# Tuning a minibinder against a DUF2283 protein

The starting design is a helical, 87-residue minibinder that lies across the strands and one helix face of its target, a DUF2283 domain-containing protein from the TACK group.

Starting design: LSNAANLLWTIIIEAAKSGQDKVAKFLIENYPEIVKTLAKQLGEEPSEKEIKKEKEVLEEAVEKLIEAKGASEEEYEKIIDEAFKKL

Target sequence: MKVELDLERDILHIKIGDAAAKGLIKMSEDLYFEVDEGGGIVGIQLRNAKRHIVEGVAHRIKKLVEESDAIDEDKER

Co-folded model of the target and the binder:
């Protein structure tokens, strides 16, 4: 299994096996599976990798703000 | 979550929501290796404790997503939000 993040092409690529990919199947907007001749999954591609990082960070910041408010109330007794 | 973990969580959650249970479970089983490789490329150094906790939380969340097959997007978002609270 080999994992590469290509920031120039903005693709996260995971190779599951050694077999050469014969095609791609689109699973969702940015997610593709690489398949071999037998229909086995041999790789995974997540396109627009930077966008997914940004969206995850924004969500986490929102949760931290909510947790900080709850913590402050606990400390006040 | 680290940036590396955010990328991997995105893939795993989308696979689980799409009914790709084997793909989601494969990625979870290999979570520490994948996230460490991504983190190295991003210049991050997540601790082993963080990685193990992330994997445990993600395993539970994915099982709930798979069991909730056919649920509303609101229900999926609730499951995901609850997982983030455990971190």
């Amino acid at each position: 299994m080999k994992v590469e993040l290509d920031l120039e092409r903005d693709i996260l690529h995971i190779k599951i096996g050694d077999a050469a990919a014969k095609g791609l199947i689109k699973m969702s907007e940015d997610l593709y599976f690489e398949v071999d001749e037998g229909g086995g999954i041999v790789g995974i591609q997540l396109r627009n990798a930077k966008r997914h990082i940004v969206e995850g960070v924004a969500h986490r910041i929102k949760k931290l703000v909510e947790e900080s408010d709850a913590i402050d109330e606990d400390k006040e007794r | 979550l680290s940036n590396a973990a955010n990328l991997l969580w995105t893939i795993i959650i989308e696979a689980a929501k799409s009914g790709q249970d084997k793909v989601a479970k494969f990625l979870i089983e290999n979570y520490p290796e994948i996230v460490k490789t991504l983190a190295k490329q991003l210049g991050e150094e997540p601790s082993e404790k963080e990685i193990k906790k992330e994997k445990e939380v993600l395993e539970e969340a994915v099982e709930k997503l798979i069991e909730a097959k056919g649920a509303s997007e609101e229900e999926y978002e609730k499951i995901i939000d609850e997982a983030f609270k455990k971190l």

In the binder's first helix, L7, T10 and I11 meet a mostly hydrophobic patch that includes target L12, L46 and I53. The second helix runs along the target's strands, where binder Q41 hydrogen bonds to the backbone of target V3 and L5. From the fourth helix, binder D81 and F84 reach target H59.

All structures and binding outcomes here are computed by a structure prediction model, not measured. Each mutant is built on, and compared with, the best design so far, called the working design.

## L1M

What does methionine do at the binder's first position?

Prediction: Binding is essentially unchanged in the model, so L1 stays. The leucine's backbone hydrogen bond to target R60 gives way to a glancing contact, and binder L7 loses touch with target L5.

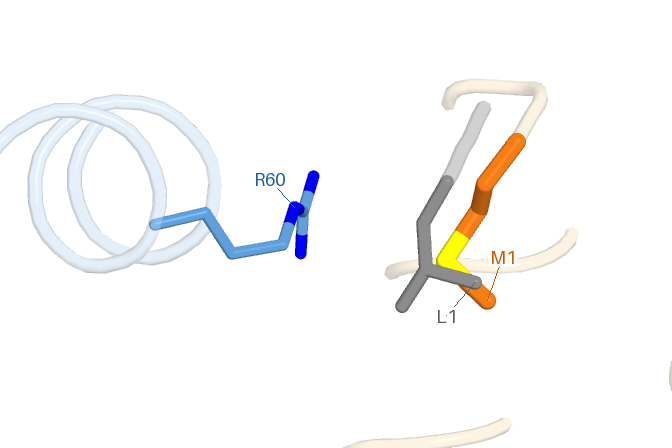
L1M beside target R60, with the old side chain in gray, the new one in orange and the target in blue. Dashes in these pictures mark polar contacts in a single prediction; the text counts only contacts that most of the models share.

## E33Y

Does an aromatic ring suit position 33 in the second helix?

Prediction: The mutant comes out level, and E33 stays. Both side chains rest against target M1. Tyrosine adds a hydrogen bond to that residue's backbone, without evident benefit.

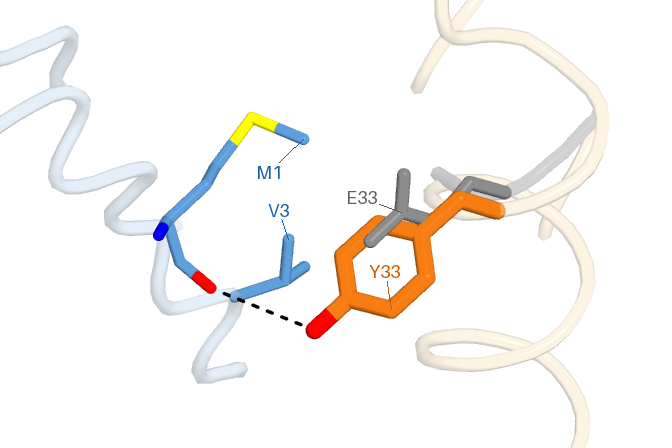
E33Y with target M1 and V3.

## N6E/S18V

What happens when the first helix gains a negative charge and a small hydrophobic group?

Prediction: This is a far better predicted binder and becomes the working design. Where N6 met only target G56, E6 also reaches V57 and forms a salt bridge with R60. Binder V18 settles against target M27, which serine only grazed, and binder D81 gains a salt bridge to target K63. Charge pairing and hydrophobic contact could both contribute, but this mutant cannot separate them.

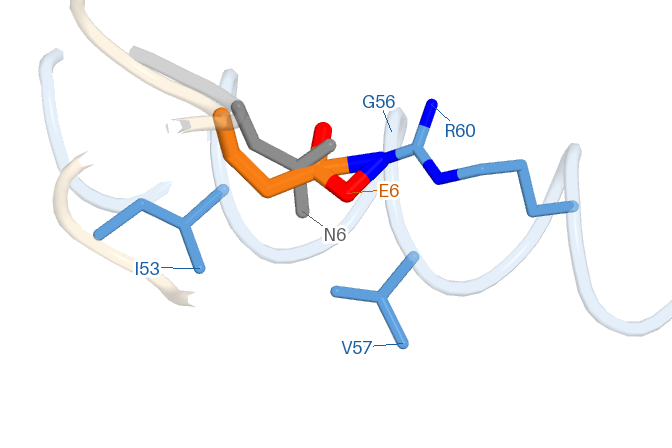
N6E with target I53, G56, V57 and R60.

## L7F

How does a larger hydrophobic side chain fare at binder position 7?

Prediction: Modelled binding is far weaker, so L7 stays. Leucine nestles among target L5, L12, A49 and I53, whereas with phenylalanine the binder cannot be placed reliably. The rigid ring may be too bulky for this pocket.

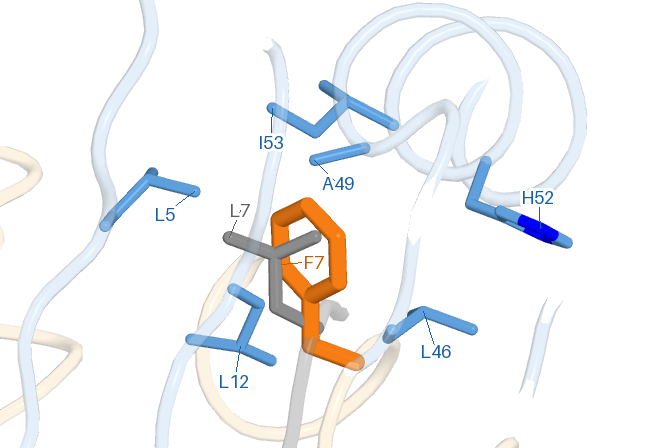
L7F among target L5, L12, A49 and I53.

## E14D/Q41E

What comes of shortening one acidic side chain and introducing another?

Prediction: The pair comes out behind in the model and is dropped. Binder D14 gains a hydrogen bond to target S28, which E14 only brushed. Binder E41 keeps the bond to the backbone of target L5 but loses the one to V3. Glutamine's amide both donates and accepts hydrogen bonds, while a carboxylate only accepts, which may explain the setback, though D14 could share the blame.

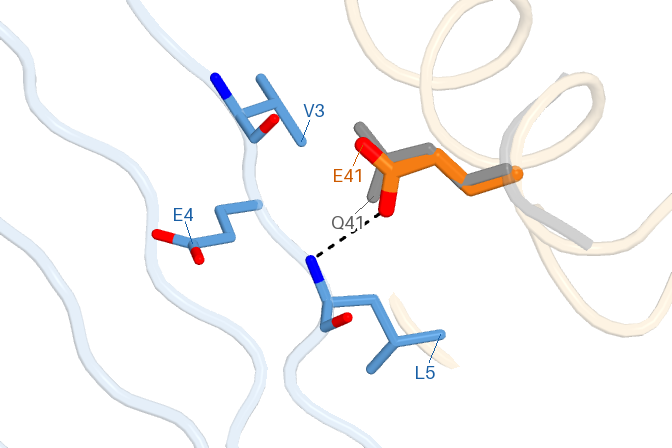
Q41E beside target V3, E4 and L5.

## N3A/I11T

How do two smaller side chains in the first helix affect the fit?

Prediction: Computed affinity increases, and both changes join the working design. A3 keeps asparagine's contact with target I53. T11 only skims target L12 and L46, which isoleucine pressed against, and binder L7 loses target L12. In exchange, binder V23 gains target I44 and binder L27 gains target I14. Less bulk may let the second helix settle closer, though neither change can be credited alone.

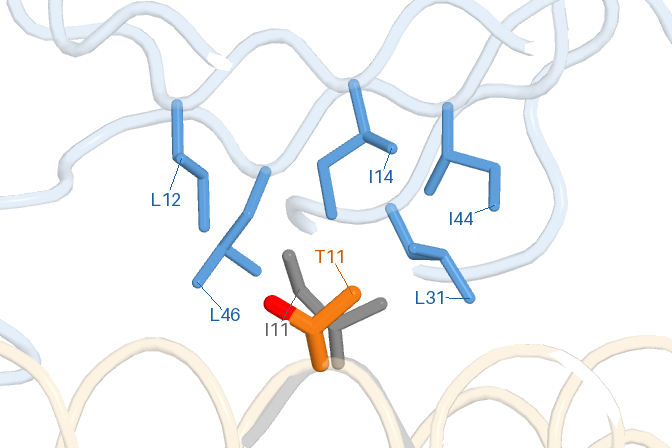
I11T with target L12, I14, L31, I44 and L46.

## L7F with A3 and T11

With smaller neighbors around it, how does F7 fare?

Prediction: It is again a far poorer predicted binder, and L7 stays. Leucine's contacts with target L5, A49 and I53 are replaced by no dependable binding arrangement. Trimming the neighbors apparently does not make room for the ring.

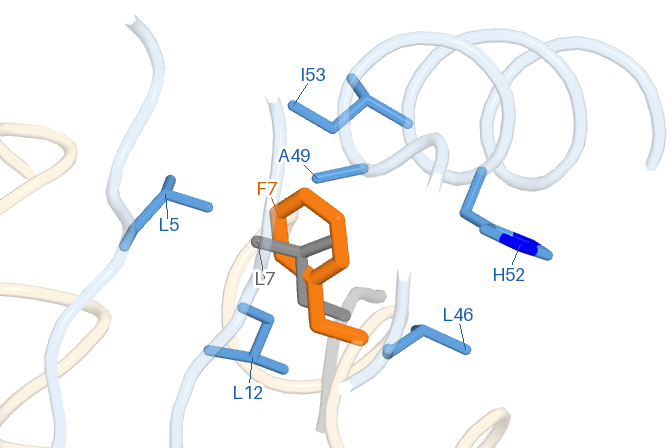
L7F with target L5, L46, A49, H52 and I53.

## Q41M/D81E

What follows from methionine in the second helix and a longer acid in the fourth?

Prediction: Expected affinity decreases, and neither change is kept. Binder M41 lies against target E4, but its side chain cannot make glutamine's hydrogen bonds to target V3 and L5. Binder E81 still touches target K63, yet loses both that salt bridge and the hydrogen bond to target H59. Either set of polar losses could be responsible.

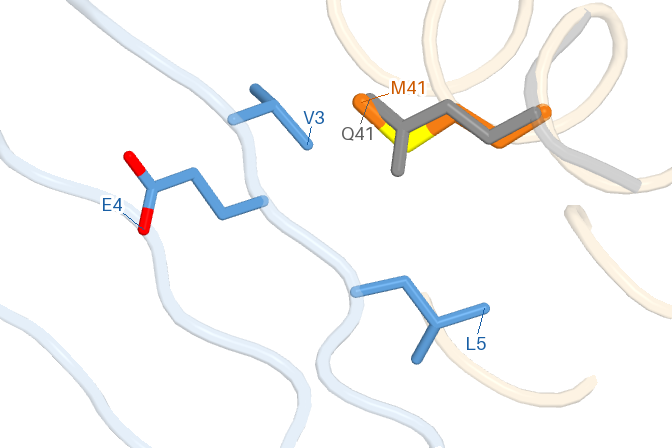
Q41M beside target V3, E4 and L5.

## E6Q/L27N

Do neutral amides suit binder positions 6 and 27?

Prediction: Modelled binding is weaker, so the working design stands. Q6 retains target G56 but loses V57 and the salt bridge to R60. N27 hardly reaches target I14 and I44, hydrophobic residues that leucine covered. Both changes remove plausible sources of attraction.

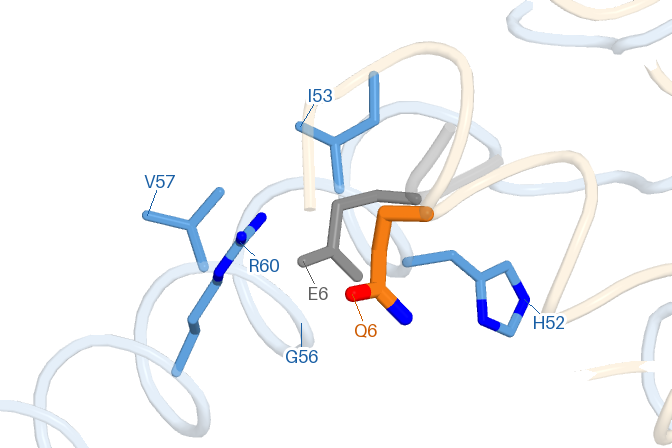
E6Q with target G56, V57 and R60.

## E6N

What if position 6 alone returns to asparagine?

Prediction: The reversion falls behind in the model, and E6 stays. The shorter, neutral side chain loses the salt bridge to target R60 and only grazes G56 and V57. Binder E77 also loses a contact with target H59. This single change shows that glutamate itself matters, probably through both charge and reach.

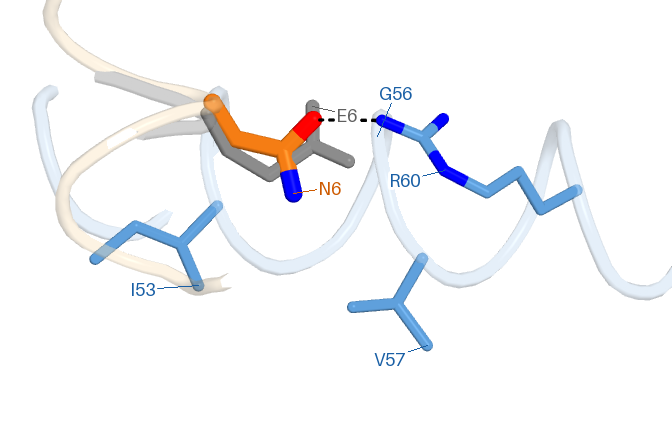
E6N with target I53, G56, V57 and R60.

## E6N/V18S

And if positions 6 and 18 both revert?

Prediction: This is a poorer predicted binder, so E6 and V18 remain. The salt bridge to target R60 disappears, as do contacts from binder L27, E77 and F84 to target I14, H59 and R60, respectively. S18 still meets target M27. Since E6N already costs something alone, valine's own contribution remains unclear.

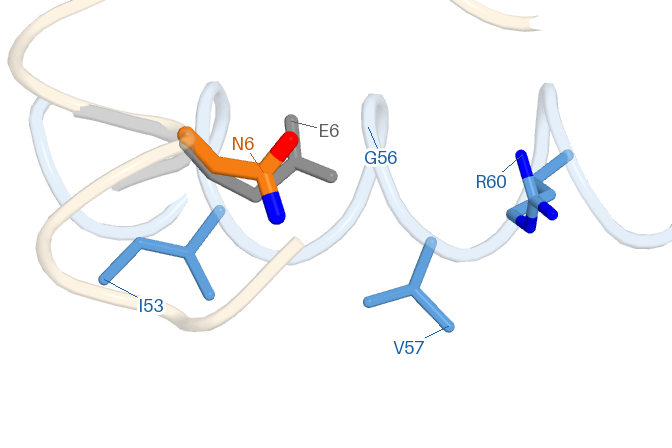
The E6N change of this pair, near target G56, V57 and R60.

## L27I/L38Q

What happens when two leucines in the second helix become isoleucine and glutamine?

Prediction: Computed affinity decreases sharply, and both leucines stay. I27 holds target I44 but loses I14, while Q38 holds target L12 but loses V3. Binder Q41 also loses its hydrogen bond to target V3. A polar amide may sit badly on this hydrophobic strand surface, although the altered branching at position 27 could matter too.

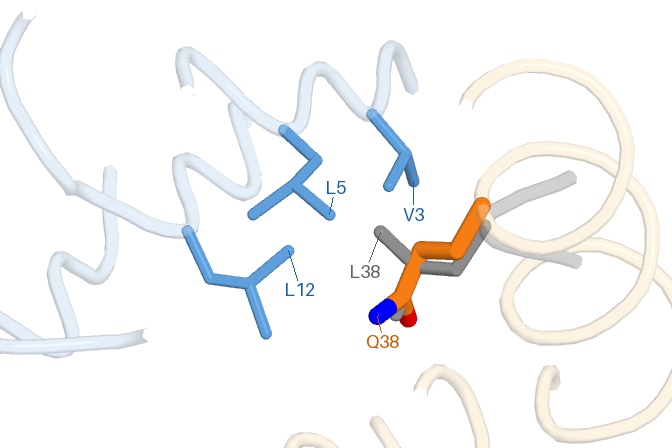
L38Q with target V3, L5 and L12.

## L1M with A3, E6, T11 and V18

What does methionine at position 1 do in the present working design?

Prediction: Modelled binding is far stronger, and L1M is carried forward. Here binder L1 has no consistent target contact, while methionine lies against target R60. Binder E77 loses target H59. In the starting design the same change gave up a hydrogen bond; now there is none to lose, which may be why the outcome differs.

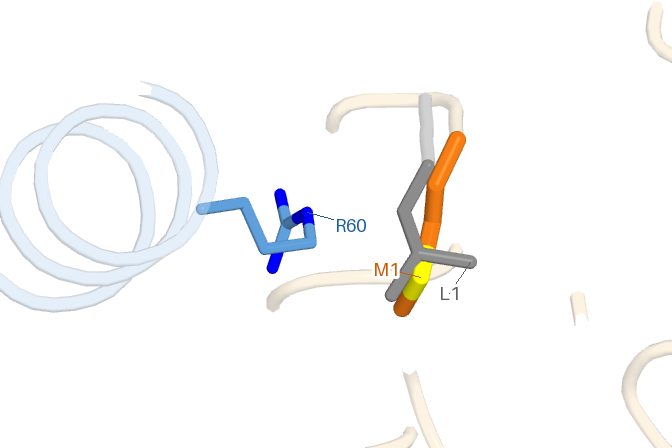
L1M next to target R60.

## F26L

Does binder position 26 need its aromatic ring?

Prediction: Expected affinity holds steady, and F26 is retained. Leucine reaches the same target residues, M1 and I16, although binder E33 loses its contact with target M1. A smaller hydrophobic side chain seems sufficient here.

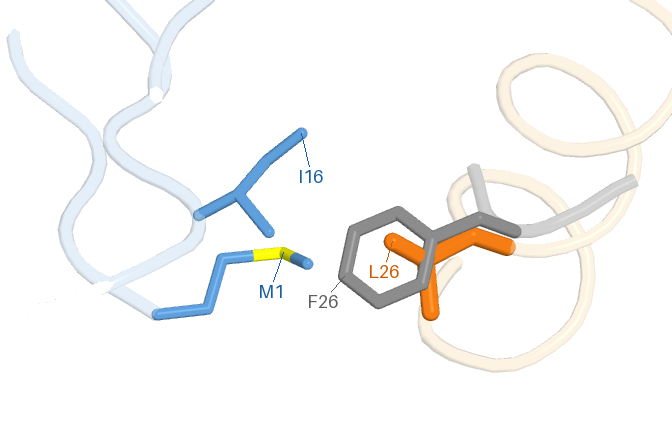
F26L with target M1 and I16.

## Q20R

How does a positive charge fare in the loop after the first helix?

Prediction: The mutant is neither ahead nor behind, so Q20 stays. Arginine lies against target M27 and F33 just as glutamine does, perhaps because both offer a flexible carbon stem with a polar tip.

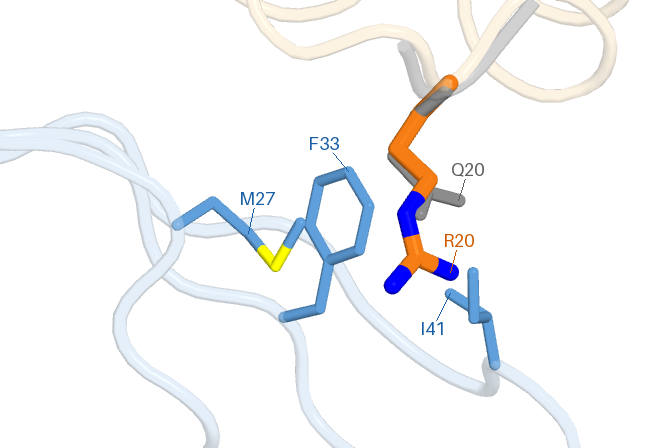
Q20R with target M27, F33 and I41.

## T10I/Q20L

What if two polar interface residues on the binder become hydrophobic?

Prediction: The mutant comes out far behind in the model and is discarded. I10 keeps target H52 but loses threonine's contact with target L46. L20 preserves the contacts with target M27 and F33. These modest differences do not explain so large a drop, and either change could be the cause.

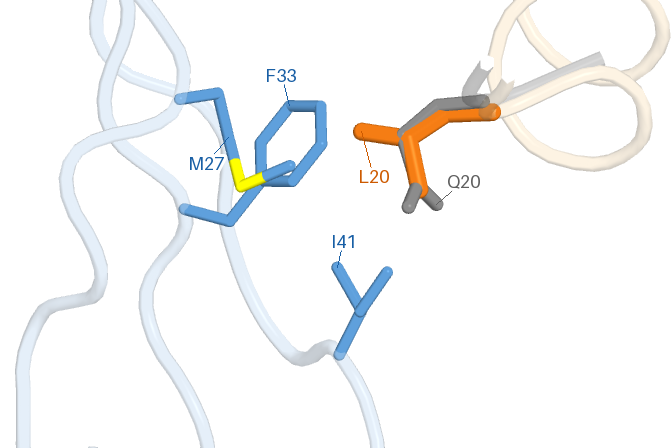
Q20L with target M27, F33 and I41.

## A15V

Does a little more bulk at position 15 in the first helix matter?

Prediction: Computed binding is about the same, and A15 stays. Alanine just brushes target L31, whereas valine sits against both L31 and F33, and binder E77 regains target H59. Extra contact does not necessarily bring a predicted gain.

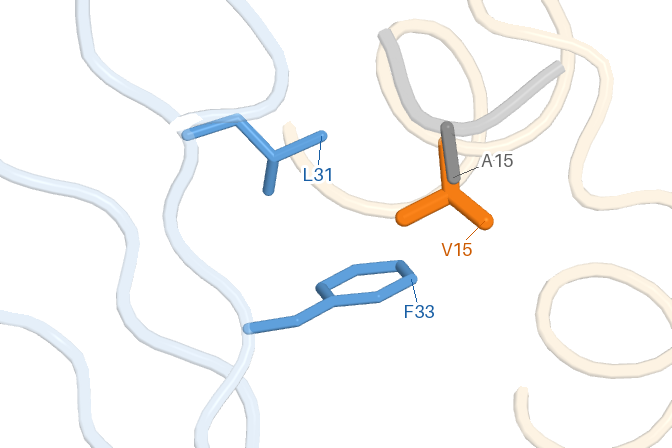
A15V with target L31 and F33.

## L1M/N3A/N6E/I11T/S18V

The best design overall carries these five changes. It is a far better predicted binder than the starting design, and its interface is modelled with confidence.

Final sequence: MSAAAELLWTTIIEAAKVGQDKVAKFLIENYPEIVKTLAKQLGEEPSEKEIKKEKEVLEEAVEKLIEAKGASEEEYEKIIDEAFKKL

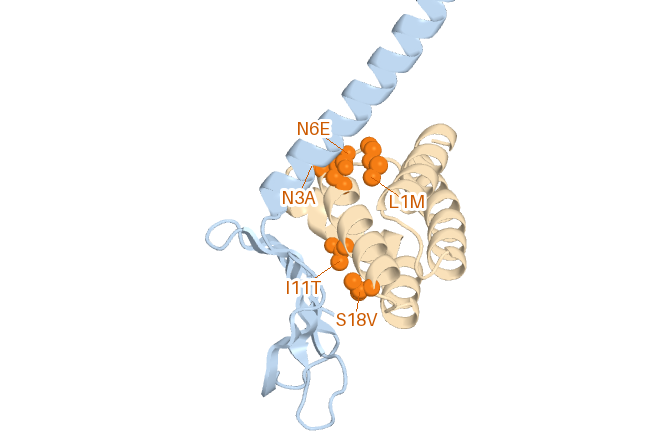
The final complex, with the target in pale blue, the binder in pale orange and the changed side chains as orange spheres.

## What this target wants from a binder

Along the target's helix, the predictions favor acids that reach its basic residues: binder E6 pairs with target R60, and binder D81 with target K63. The evidence is clearest for glutamate at position 6. Methionine at binder position 1 also meets target R60, but helps only in the later design.

The hydrophobic surface appears to call for a matched shape. The predictions favor leucine at binder position 7, against target L5, A49 and I53, and designs that keep binder L27 and L38 on the strands and T10 beside target L46. Binder Q41 supplies an amide for the backbone of target V3 and L5. The small A3 and T11 are favored as a pair, while binder positions 15, 20, 26 and 33 each tolerate an alternative.

The changes to avoid, by these predictions, are phenylalanine at position 7 and a neutral amide at position 6. Polar residues at 27 or 38, replacements for Q41 and the T10I/Q20L combination also look unfavorable, although that evidence comes only from paired changes.